Side-chain preferences of a minibinder against WhiA

The site on WhiA, a probable cell division protein from Bacillota, combines nonpolar side chains with exposed backbone along its strands and loops. A binder has to cover the greasy surface while supplying hydrogen bonds to the polar groups that it shields from water. All structures and binding outcomes described here come from computation, not experiment.

Target sequence: MSFSSQTKGELARVVPTKKCCMLAEITGFLRVAGSLRLVGGGKFTIVASTENPAIARHYKTLIREYFGSNAGIEVGNSQVPGKARGSYRYRYSLVIRPDEKSLQILRETGMILIKEGNDFLSDGIYQPIIRNKCCKKAYLRGLFLGVGTMSDPRKSYHLEFVLNSSQVAQDLKRLIGSFVDLSAGLIERGEEHVVYMKRAEYISDMLGIMGANEAMLEFENIRIGRGLRREVNRISNCDNANVDRTLSAAEQQIKYIELIDAKLGLDNLDPVLRETAQLRLELPGASLTDIGEALRPPIKKPGVSKRFAKLKEIAESLDK

Starting minibinder, 63 residues: MSRLERMLEYAKKSGKYSEEQIEFFYEIAKAHGEKFAIKIFVQLIKNGKPGEFSLSKKKYILS

Modelled complex:
């Protein structure tokens, strides 16, 4: 399960306690995952789709709790193009019919507004929904559950929203920028508008803002580990070039010793060479000096080097 | 004939839309106004089918 999918699973378990936050999260999700189906009488059915059943169940609950509307869930599937036979992609659609308050939902979420005496379909983020900071956070959660993705933080730092509306993308960039020390980039990719973050500190803050606390902690643990690993490598490269040569030589020595063990058996080596070989396997990062001090009786580096040269000769005689 | 009526007559002649689907747009115009209905219809024609449209793009989604 990807980091992105795990994060969405956690977000789908966030339960807003305030009515304003319920409305904001529903509105954010519908803005990016929602569509309208024409059904006669000037009425619409709202259809909102996701590949994640936990997200579908989450929004069915929120819509029931805020609007008293009992959305249906329809399940569709299709064979994944270019995949082996029997590979299907499932899609879960919330279906909100007119008799389940679809028009009330469209008006209260600001999808249908009145301007100069006429109804119009709105674009962008309906600002009254996100007036309060708690609602800004809920709206962001809804947008992410609808269209958000993240890279695996062990590989790269990337969080993005891929949007089909320039106005929603611009409003989202502005919404993100309304939080202290937080910002996002915006780029067009064909007809797609991508709002993205590449800085680890911004991604961590976004996870916390949206309420993905477990994902935020996991992200920070990975980030700390990457920072510590980078610091160890920097010290090794700058202050201990001899250590780096030893590890390279050590890897070659281990390969020779493993070949000897596979073809001859270490127990068939002279006891002196056997002890040296065993210590290298046990202490793969040790210097020749360290190996020499661990041998019984202890010997100095030149003697250790001579023993490894002998092991190399034996391995080369067996490689044929 | 109004702009909407001309557009719907063209759609009717195309054979791609049922009489019921054409009536949907007259009903939308009655409920929400003619400009609203025209906007939905133009999106539908671009997509070639009546039905759903994306709230984020103001485009119809194929049903």
């Amino acid at each position: 399960m990807s980091f992105s999918s795990q994060t969405k699973g956690e977000l789908a378990r966030v339960v807003p306690t305030k009515k304003c936050c319920m409305l904001a999260e529903i509105t954010g999700f519908l803005r990016v995952a929602g569509s309208l189906r024409l059904v006669g009488g000037g009425k619409f059915t709202i259809v909102a789709s996701t590949e994640n059943p936990a997200i579908a169940r989450h929004y069915k609950t929120l819509i029931r709790e805020y609007f008293g509307s009992n959305a249906g869930i329809e399940v569709g599937n299709s064979q994944v193009p270019g995949k082996a036979r029997g590979s299907y992609r499932y899609r879960y659609s919330l279906v909100i019919r007119p008799d389940e308050k679809s028009l009330q939902i469209l008006r209260e979420t600001g999808m249908i507004l009145i301007k100069e005496g006429n109804d119009f379909l709105s674009d962008g983020i309906y600002q009254p929904i996100i007036r309060n900071k708690c609602c800004k956070k809920a709206y962001l959660r809804g947008l992410f559950l609808g269209v958000g993705t993240m890279s695996d933080p062990r590989k790269s730092y990337h969080l993005e929203f891929v949007l089909n509306s320039s106005q929603v993308a611009q409003d989202l960039k502005r919404l993100i920028g309304s939080f202290v020390d937080l910002s996002a980039g915006l780029i067009e990719r064909g007809e797609e508008h991508v709002v993205y973050m590449k800085r680890a500190e911004y991604i961590s803050d976004m996870l916390g803002i949206m309420g993905a606390n477990e994902a935020m902690l996991e992200f920070e643990n990975i980030r700390i580990g990457r920072g510590l690993r980078r610091e160890v490598n920097r010290i090794s490269n700058c202050d201990n070039a001899n250590v780096d040569r030893t590890l390279s030589a050590a890897e070659q020595q281990i390969k020779y010793i493993e070949l000897i063990d596979a073809k001859l058996g270490l127990d068939n080596l002279d006891p002196v060479l056997r002890e040296t070989a065993q210590l290298r396997l046990e202490l793969p990062g040790a210097s020749l000096t360290d190996i020499g001090e661990a041998l019984r009786p202890p010997i100095k580096k030149p003697g250790v080097s001579k023993r490894f040269a002998k092991l190399k000769e034996i391995a080369e005689s067996l490689d044929k | 004939m109004s702009r909407l009526e001309r557009m719907l007559e063209y759609a009717k002649k195309s054979g791609k839309y049922s009489e019921e689907q054409i009536e949907f747009f007259y009903e939308i115009a009655k409920a929400h106004g003619e400009k609203f209905a025209i906007k939905i219809f133009v999106q539908l024609i671009k997509n070639g089918k009546p039905g759903e449209f994306s709230l984020s793009k103001k485009k119809y989604i194929l049903s």

Each mutation is made in the current lead, the best binder so far, beginning with this one.

Trial 1 is K57R, at a binder loop lysine that rests against target Asn164. The mutation is expected to leave the complex essentially unchanged and is not kept. Arginine only grazes target Ser165, suggesting that the original contact contributes little.

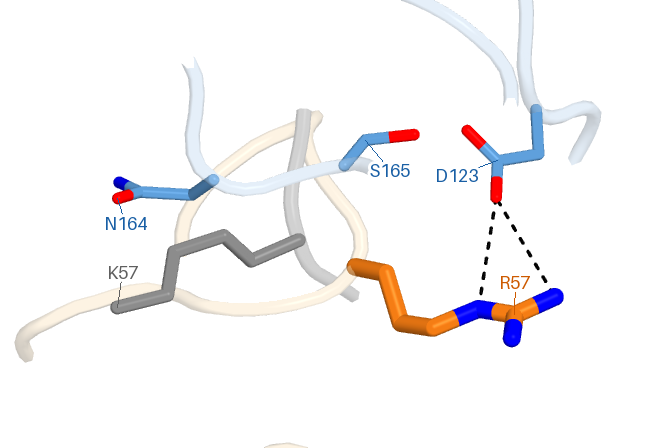
K57R near target Asp123, Asn164 and Ser165, with the old side chain gray, the new one orange and target residues blue. Here and below, any dashes link polar atoms that lie close in one sampled model; the text follows the consensus of the predictions, so the two can differ.

Trial 2, E27D, shortens a glutamate in the binder's second helix that touches target Gly41 and hydrogen-bonds to its backbone. When it is modeled, the complex is about as stable, so Glu27 stays. Aspartate makes the same contacts, and either acid apparently has enough reach.

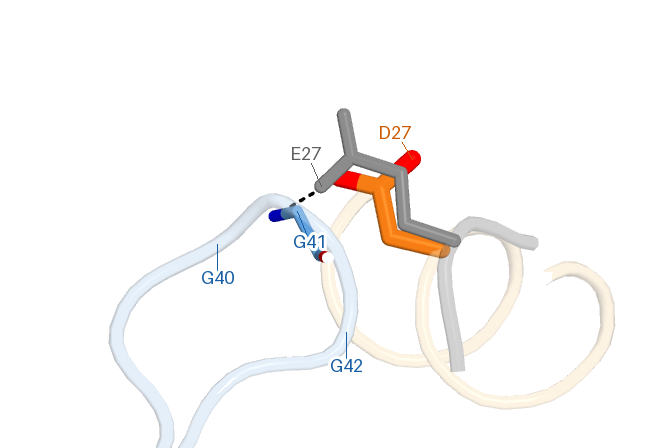
E27D beside target Gly40, Gly41 and Gly42.

Trial 3, I28S, replaces an isoleucine of the same helix that lies against target Leu38 and Phe44. With serine in place, the binder is predicted to match the current lead, which stands. Serine merely brushes target Gly42, and some packing is lost elsewhere, but new hydrogen bonds from the binder backbone to target Asn118 and Asp119 may compensate.

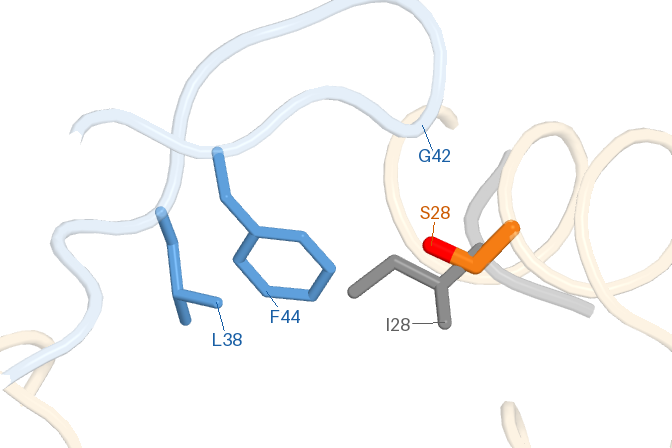
I28S with target Leu38, Gly42 and Phe44.

Trial 4 is F36W, in the binder's third helix, where phenylalanine nestles among target Phe44, Ile112, Asp119, Phe120 and Leu121. This is expected to weaken the complex and is dropped. No reliable bound arrangement emerges, possibly because the larger indole ring does not fit the space.

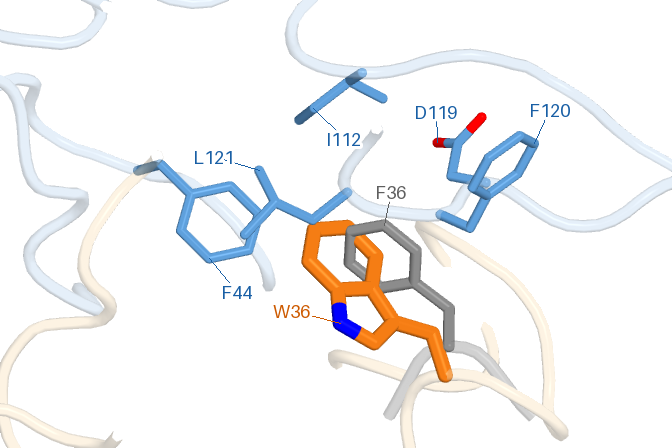
F36W among target Phe44, Ile112, Asp119, Phe120 and Leu121.

Trial 5, S56Y, changes a binder loop serine whose backbone hydrogen-bonds to that of target Arg31. When it is modeled, the complex is destabilized, and serine stays. The variant cannot be placed with confidence, so crowding by the bulky ring is only a guess at the cause.

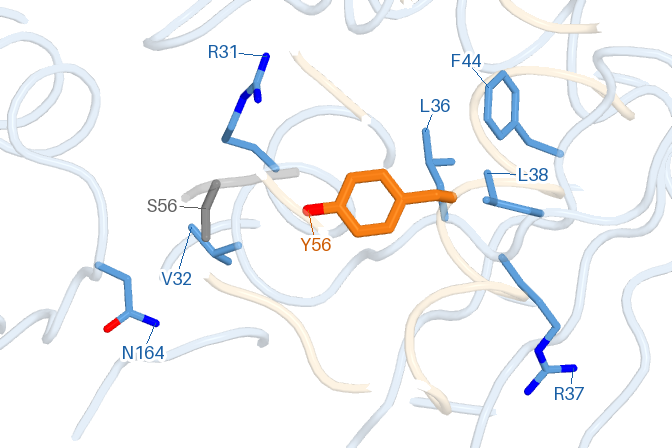
S56Y laid onto the earlier design's pose, with target residues including Arg31, Val32 and Asn164.

Trial 6, K39Q, alters a lysine in the binder's third helix that scarcely reaches target Leu121. With glutamine in place, the binder is predicted to outperform the current lead and replaces it. Gln39 contacts target Phe120 and Leu121 and hydrogen-bonds to the latter's backbone. A neutral amide probably settles beside these nonpolar residues more easily than a charged amine.

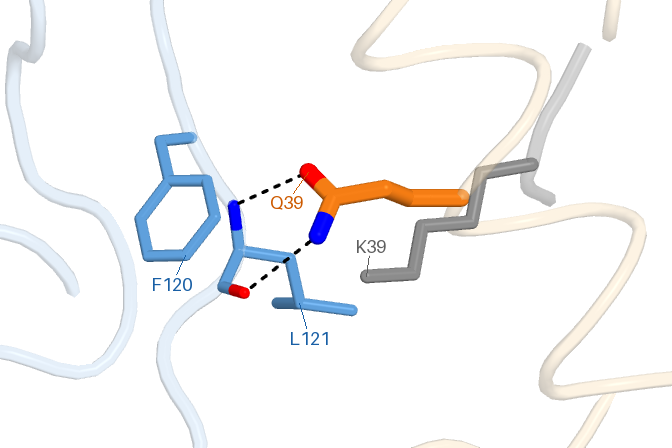
K39Q beside target Phe120 and Leu121.

Trial 7 is K58I, at a binder loop lysine with no persistent target contact. It is expected to strengthen the complex greatly and is carried forward with K39Q. Ile58 lies against target Leu121 and Asp123. Binder Gln43 also reaches target Leu121, while binder Ser56 hydrogen-bonds to the target's Arg31 backbone and Asn164. The nonpolar side chain likely anchors the loop and helps position its neighbors.

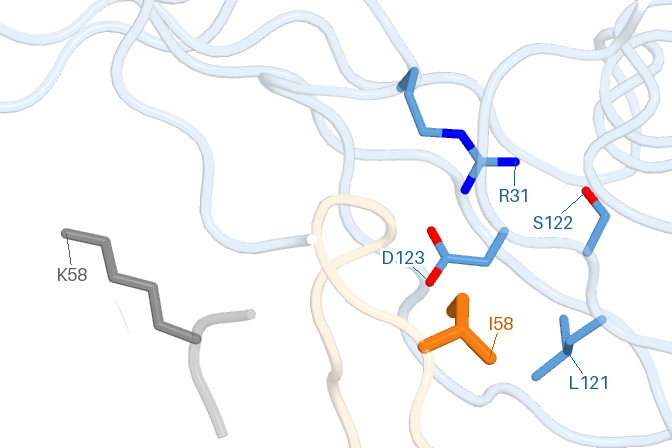
K58I with target Arg31, Leu121, Ser122 and Asp123, the old binder laid onto the new pose.

Trial 8 is L55I. This binder loop leucine touches target Gly34, Leu36 and Met111, and its backbone hydrogen-bonds to target Arg31 and Gly34. The modeled complex is destabilized, so leucine stays. Isoleucine keeps those contacts, but binder Ser56 loses its backbone bond to target Arg31, and binder Tyr60 no longer packs against target Phe120. Branching closer to the backbone may distort the loop.

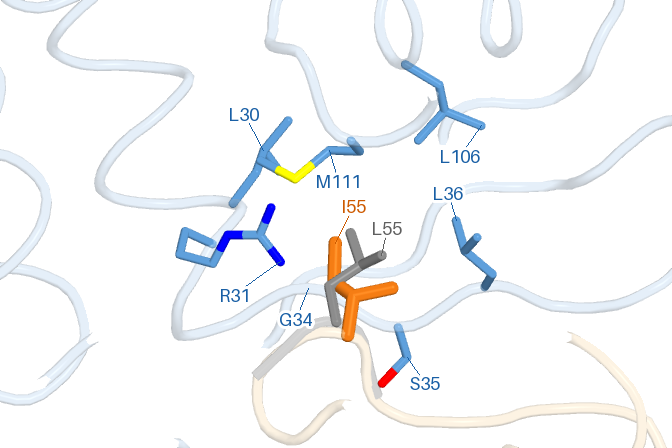
L55I with target residues including Arg31, Gly34, Leu36 and Met111.

Trial 9, F24E, replaces a ring in the binder's second helix that covers target Leu38, Val39 and Gly40. With glutamate in place, the binder is predicted to roughly equal the current lead, which is retained. Glu24 still touches target Leu38 and Gly40 and hydrogen-bonds to the target backbone at Val39 and Gly40. These bonds may offset both the reduced packing and a lost salt bridge between binder Lys57 and target Glu191.

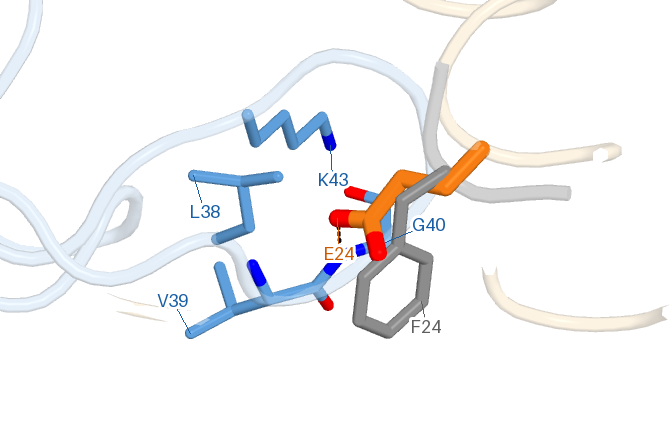
F24E beside target Leu38, Val39, Gly40 and Lys43.

Trial 10 is F53I, in the binder's strand. Phenylalanine pairs its backbone with target Leu36 and packs against target Leu36, Leu38 and Leu121. The mutation is expected to weaken the complex and is set aside. Isoleucine preserves the pairing but loses the packing, and binder Gln43 and Tyr60 lose interactions around target Leu121. The shorter side chain probably cannot span this patch.

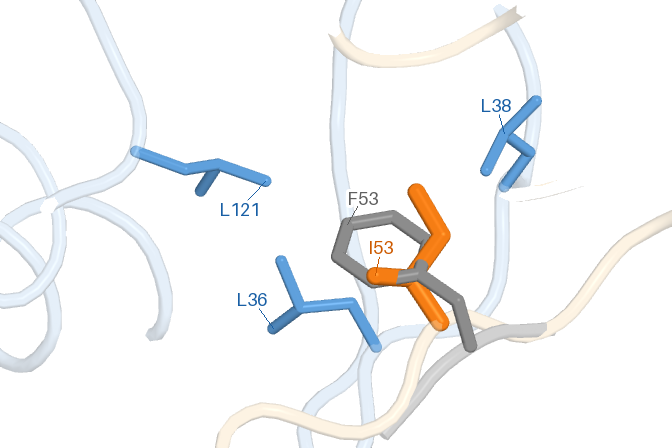
F53I with target Leu36, Leu38 and Leu121.

Trial 11 applies F36W to the K39Q/K58I binder, whose Phe36 still sits among target Phe44, Ile112, Asp119, Phe120 and Leu121. When it is modeled, the complex is severely destabilized, and phenylalanine stays. Again there is no trustworthy pose, consistent with a pocket too tight for tryptophan.

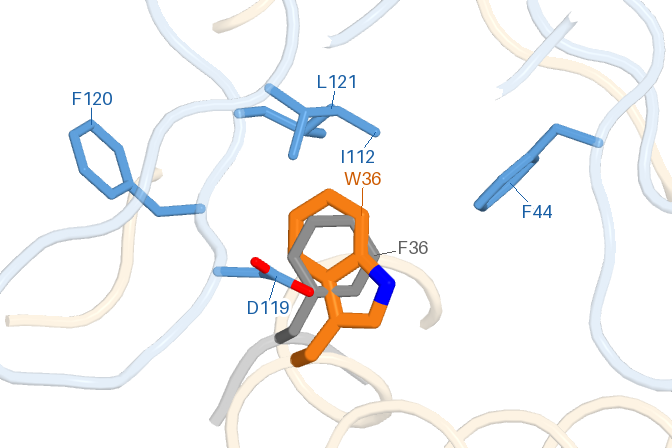
F36W surrounded by target Phe44, Ile112, Asp119, Phe120 and Leu121.

Trial 12, L55P, revisits the binder leucine that hydrogen-bonds to target Arg31 and Gly34 and contacts target Leu36 and Met111. With proline in place, the binder is predicted to fall far below the current lead and is discarded. The pose shifts, leaving proline skimming target Arg37 and Leu38 while binder Leu62 moves onto target Arg31 and Gly34. Proline has no amide hydrogen and restricts the backbone, which likely disrupts the loop's hydrogen bonding.

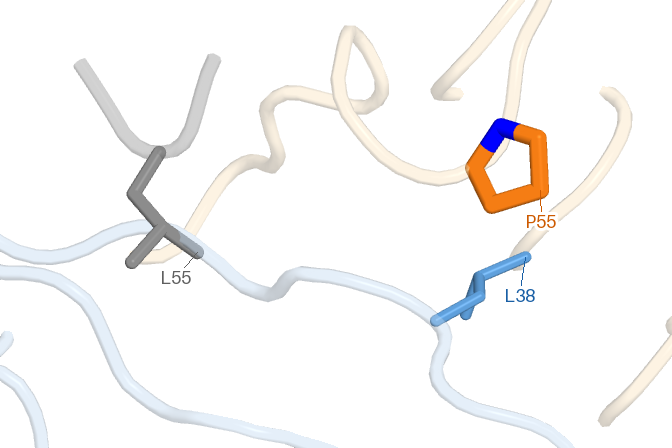
L55P near target Leu38, the old binder laid onto the new pose.

Trial 13, F25I, changes a phenylalanine in the binder's second helix that leans on target Leu38. It is expected to strengthen the complex and joins the current lead. Isoleucine hardly touches that leucine, and binder Gln39 loses its packing against target Phe120, so the contacts do not explain the gain.

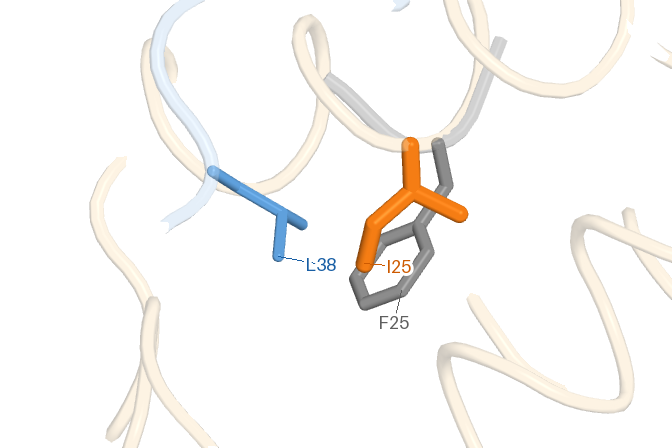
F25I beside target Leu38.

Trial 14, I25L, swaps that isoleucine, with its marginal contact to target Leu38, for an isomer. The modeled complex is essentially unaffected, and Ile25 stays. Leucine restores the packing, which suggests that this contact does not decide the ranking.

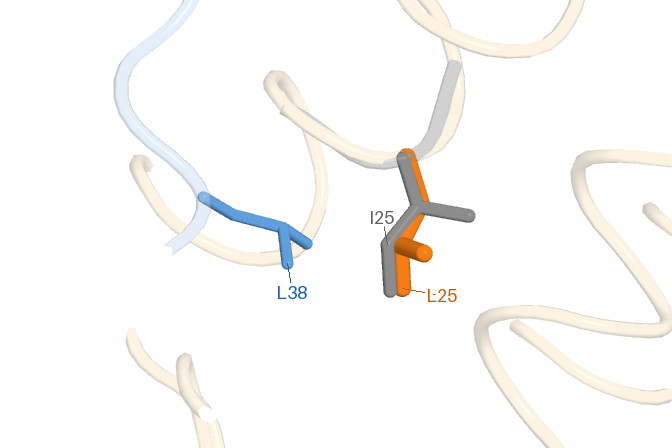
I25L beside target Leu38.

Trial 15, F53L, returns to the binder ring spanning target Leu36, Leu38 and Leu121. With leucine in place, the binder is predicted to underperform the current lead and is not kept. Leu53 retains the backbone pairing and touches target Leu36 and Leu121, but both it and binder Leu44 lose target Leu38. Binder Gln43 and Ile58 also shed contacts. As with isoleucine, nonpolar character seems insufficient without the ring's breadth.

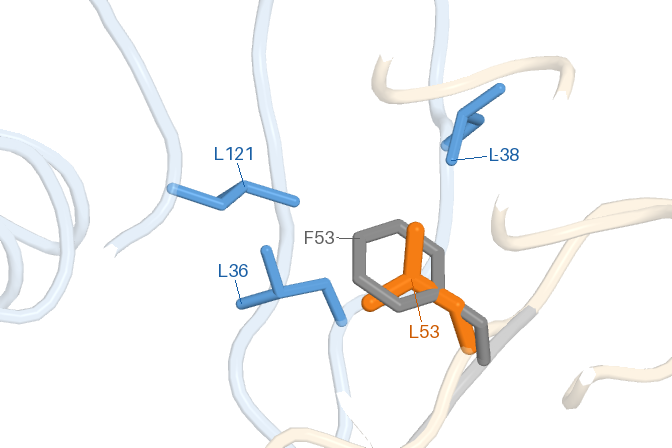
F53L with target Leu36, Leu38 and Leu121.

Trial 16 is Y60H. This binder loop tyrosine rests on target Phe120 and Asp123 and hydrogen-bonds to the target backbone at Leu121 and Asp123. The mutation is expected to leave the complex about as stable, so tyrosine stays. Histidine loses target Asp123 but keeps the other interactions, and a smaller polar ring apparently suffices.

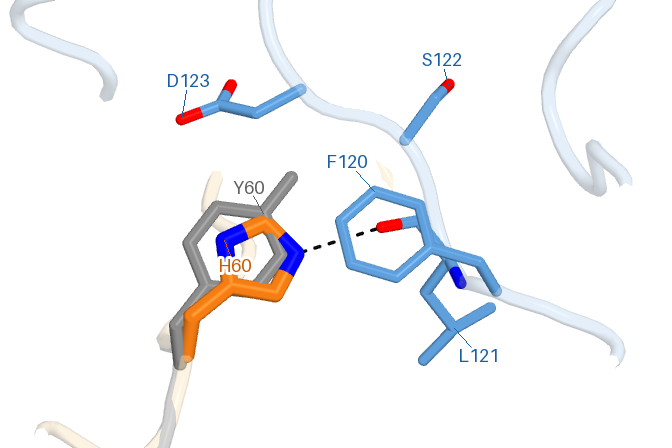
Y60H with target Phe120, Leu121, Ser122 and Asp123.

Trial 17, H32L, replaces a histidine in the binder's second helix that hydrogen-bonds to the target's Gly42 backbone and Asp119. When it is modeled, the complex is strongly destabilized, and histidine stays. Leucine makes only glancing contact with target Gly42, Phe44, Arg107 and Asp119, and binder Tyr60 loses its hydrogen bonds to the target backbone. A hydrocarbon side chain probably leaves the histidine's polar partners unsatisfied.

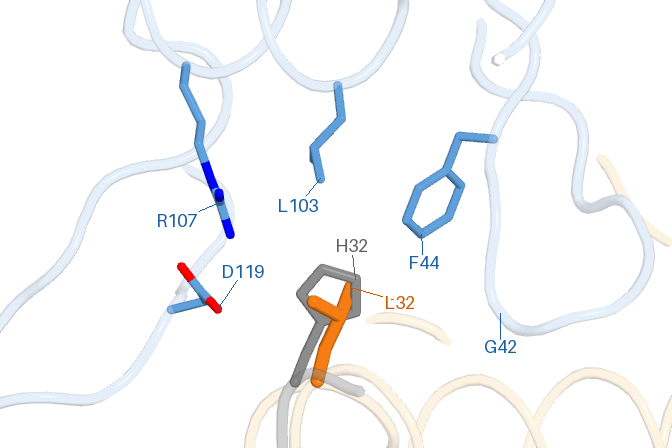
H32L among target Gly42, Phe44, Leu103, Arg107 and Asp119.

The best design in the series is F25I/K39Q/K58I, which is predicted to bind far better than the start and has a confidently modeled interface.

Final sequence: MSRLERMLEYAKKSGKYSEEQIEFIYEIAKAHGEKFAIQIFVQLIKNGKPGEFSLSKIKYILS

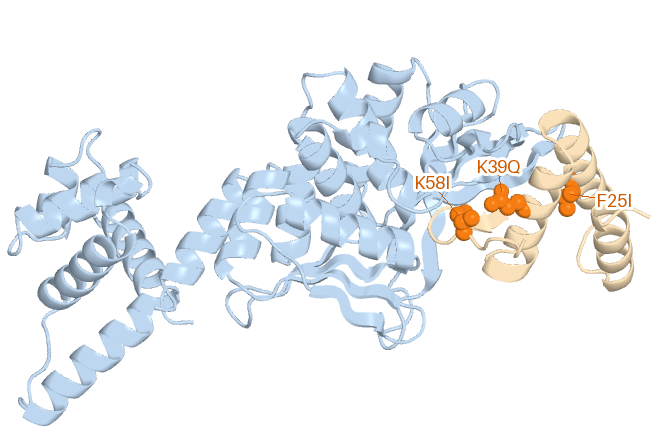
The whole final complex, with the target pale blue, the binder pale orange and the F25I/K39Q/K58I side chains as orange spheres.

The predictions favor a binder that covers the target's nonpolar surface around Leu36, Leu38, Phe44 and Leu121 with closely fitted side chains. That means phenylalanine at binder positions 36 and 53 and leucine at 55, with the backbone at 53 and 55 hydrogen-bonded along the target strand. Around target Leu121, they prefer a neutral amide at binder position 39 and a nonpolar isoleucine at 58 over lysine at either. Binder position 32 calls for a hydrogen-bonding side chain, here histidine, to bridge target Gly42 and Asp119.

Elsewhere on the binder, the models prefer isoleucine or leucine to phenylalanine at position 25, for unclear reasons, and tolerate the individual substitutions tried at 24, 27, 28, 57 and 60. They argue against tryptophan at 36, isoleucine or leucine at 53, isoleucine or proline at 55, tyrosine at 56 and leucine at 32.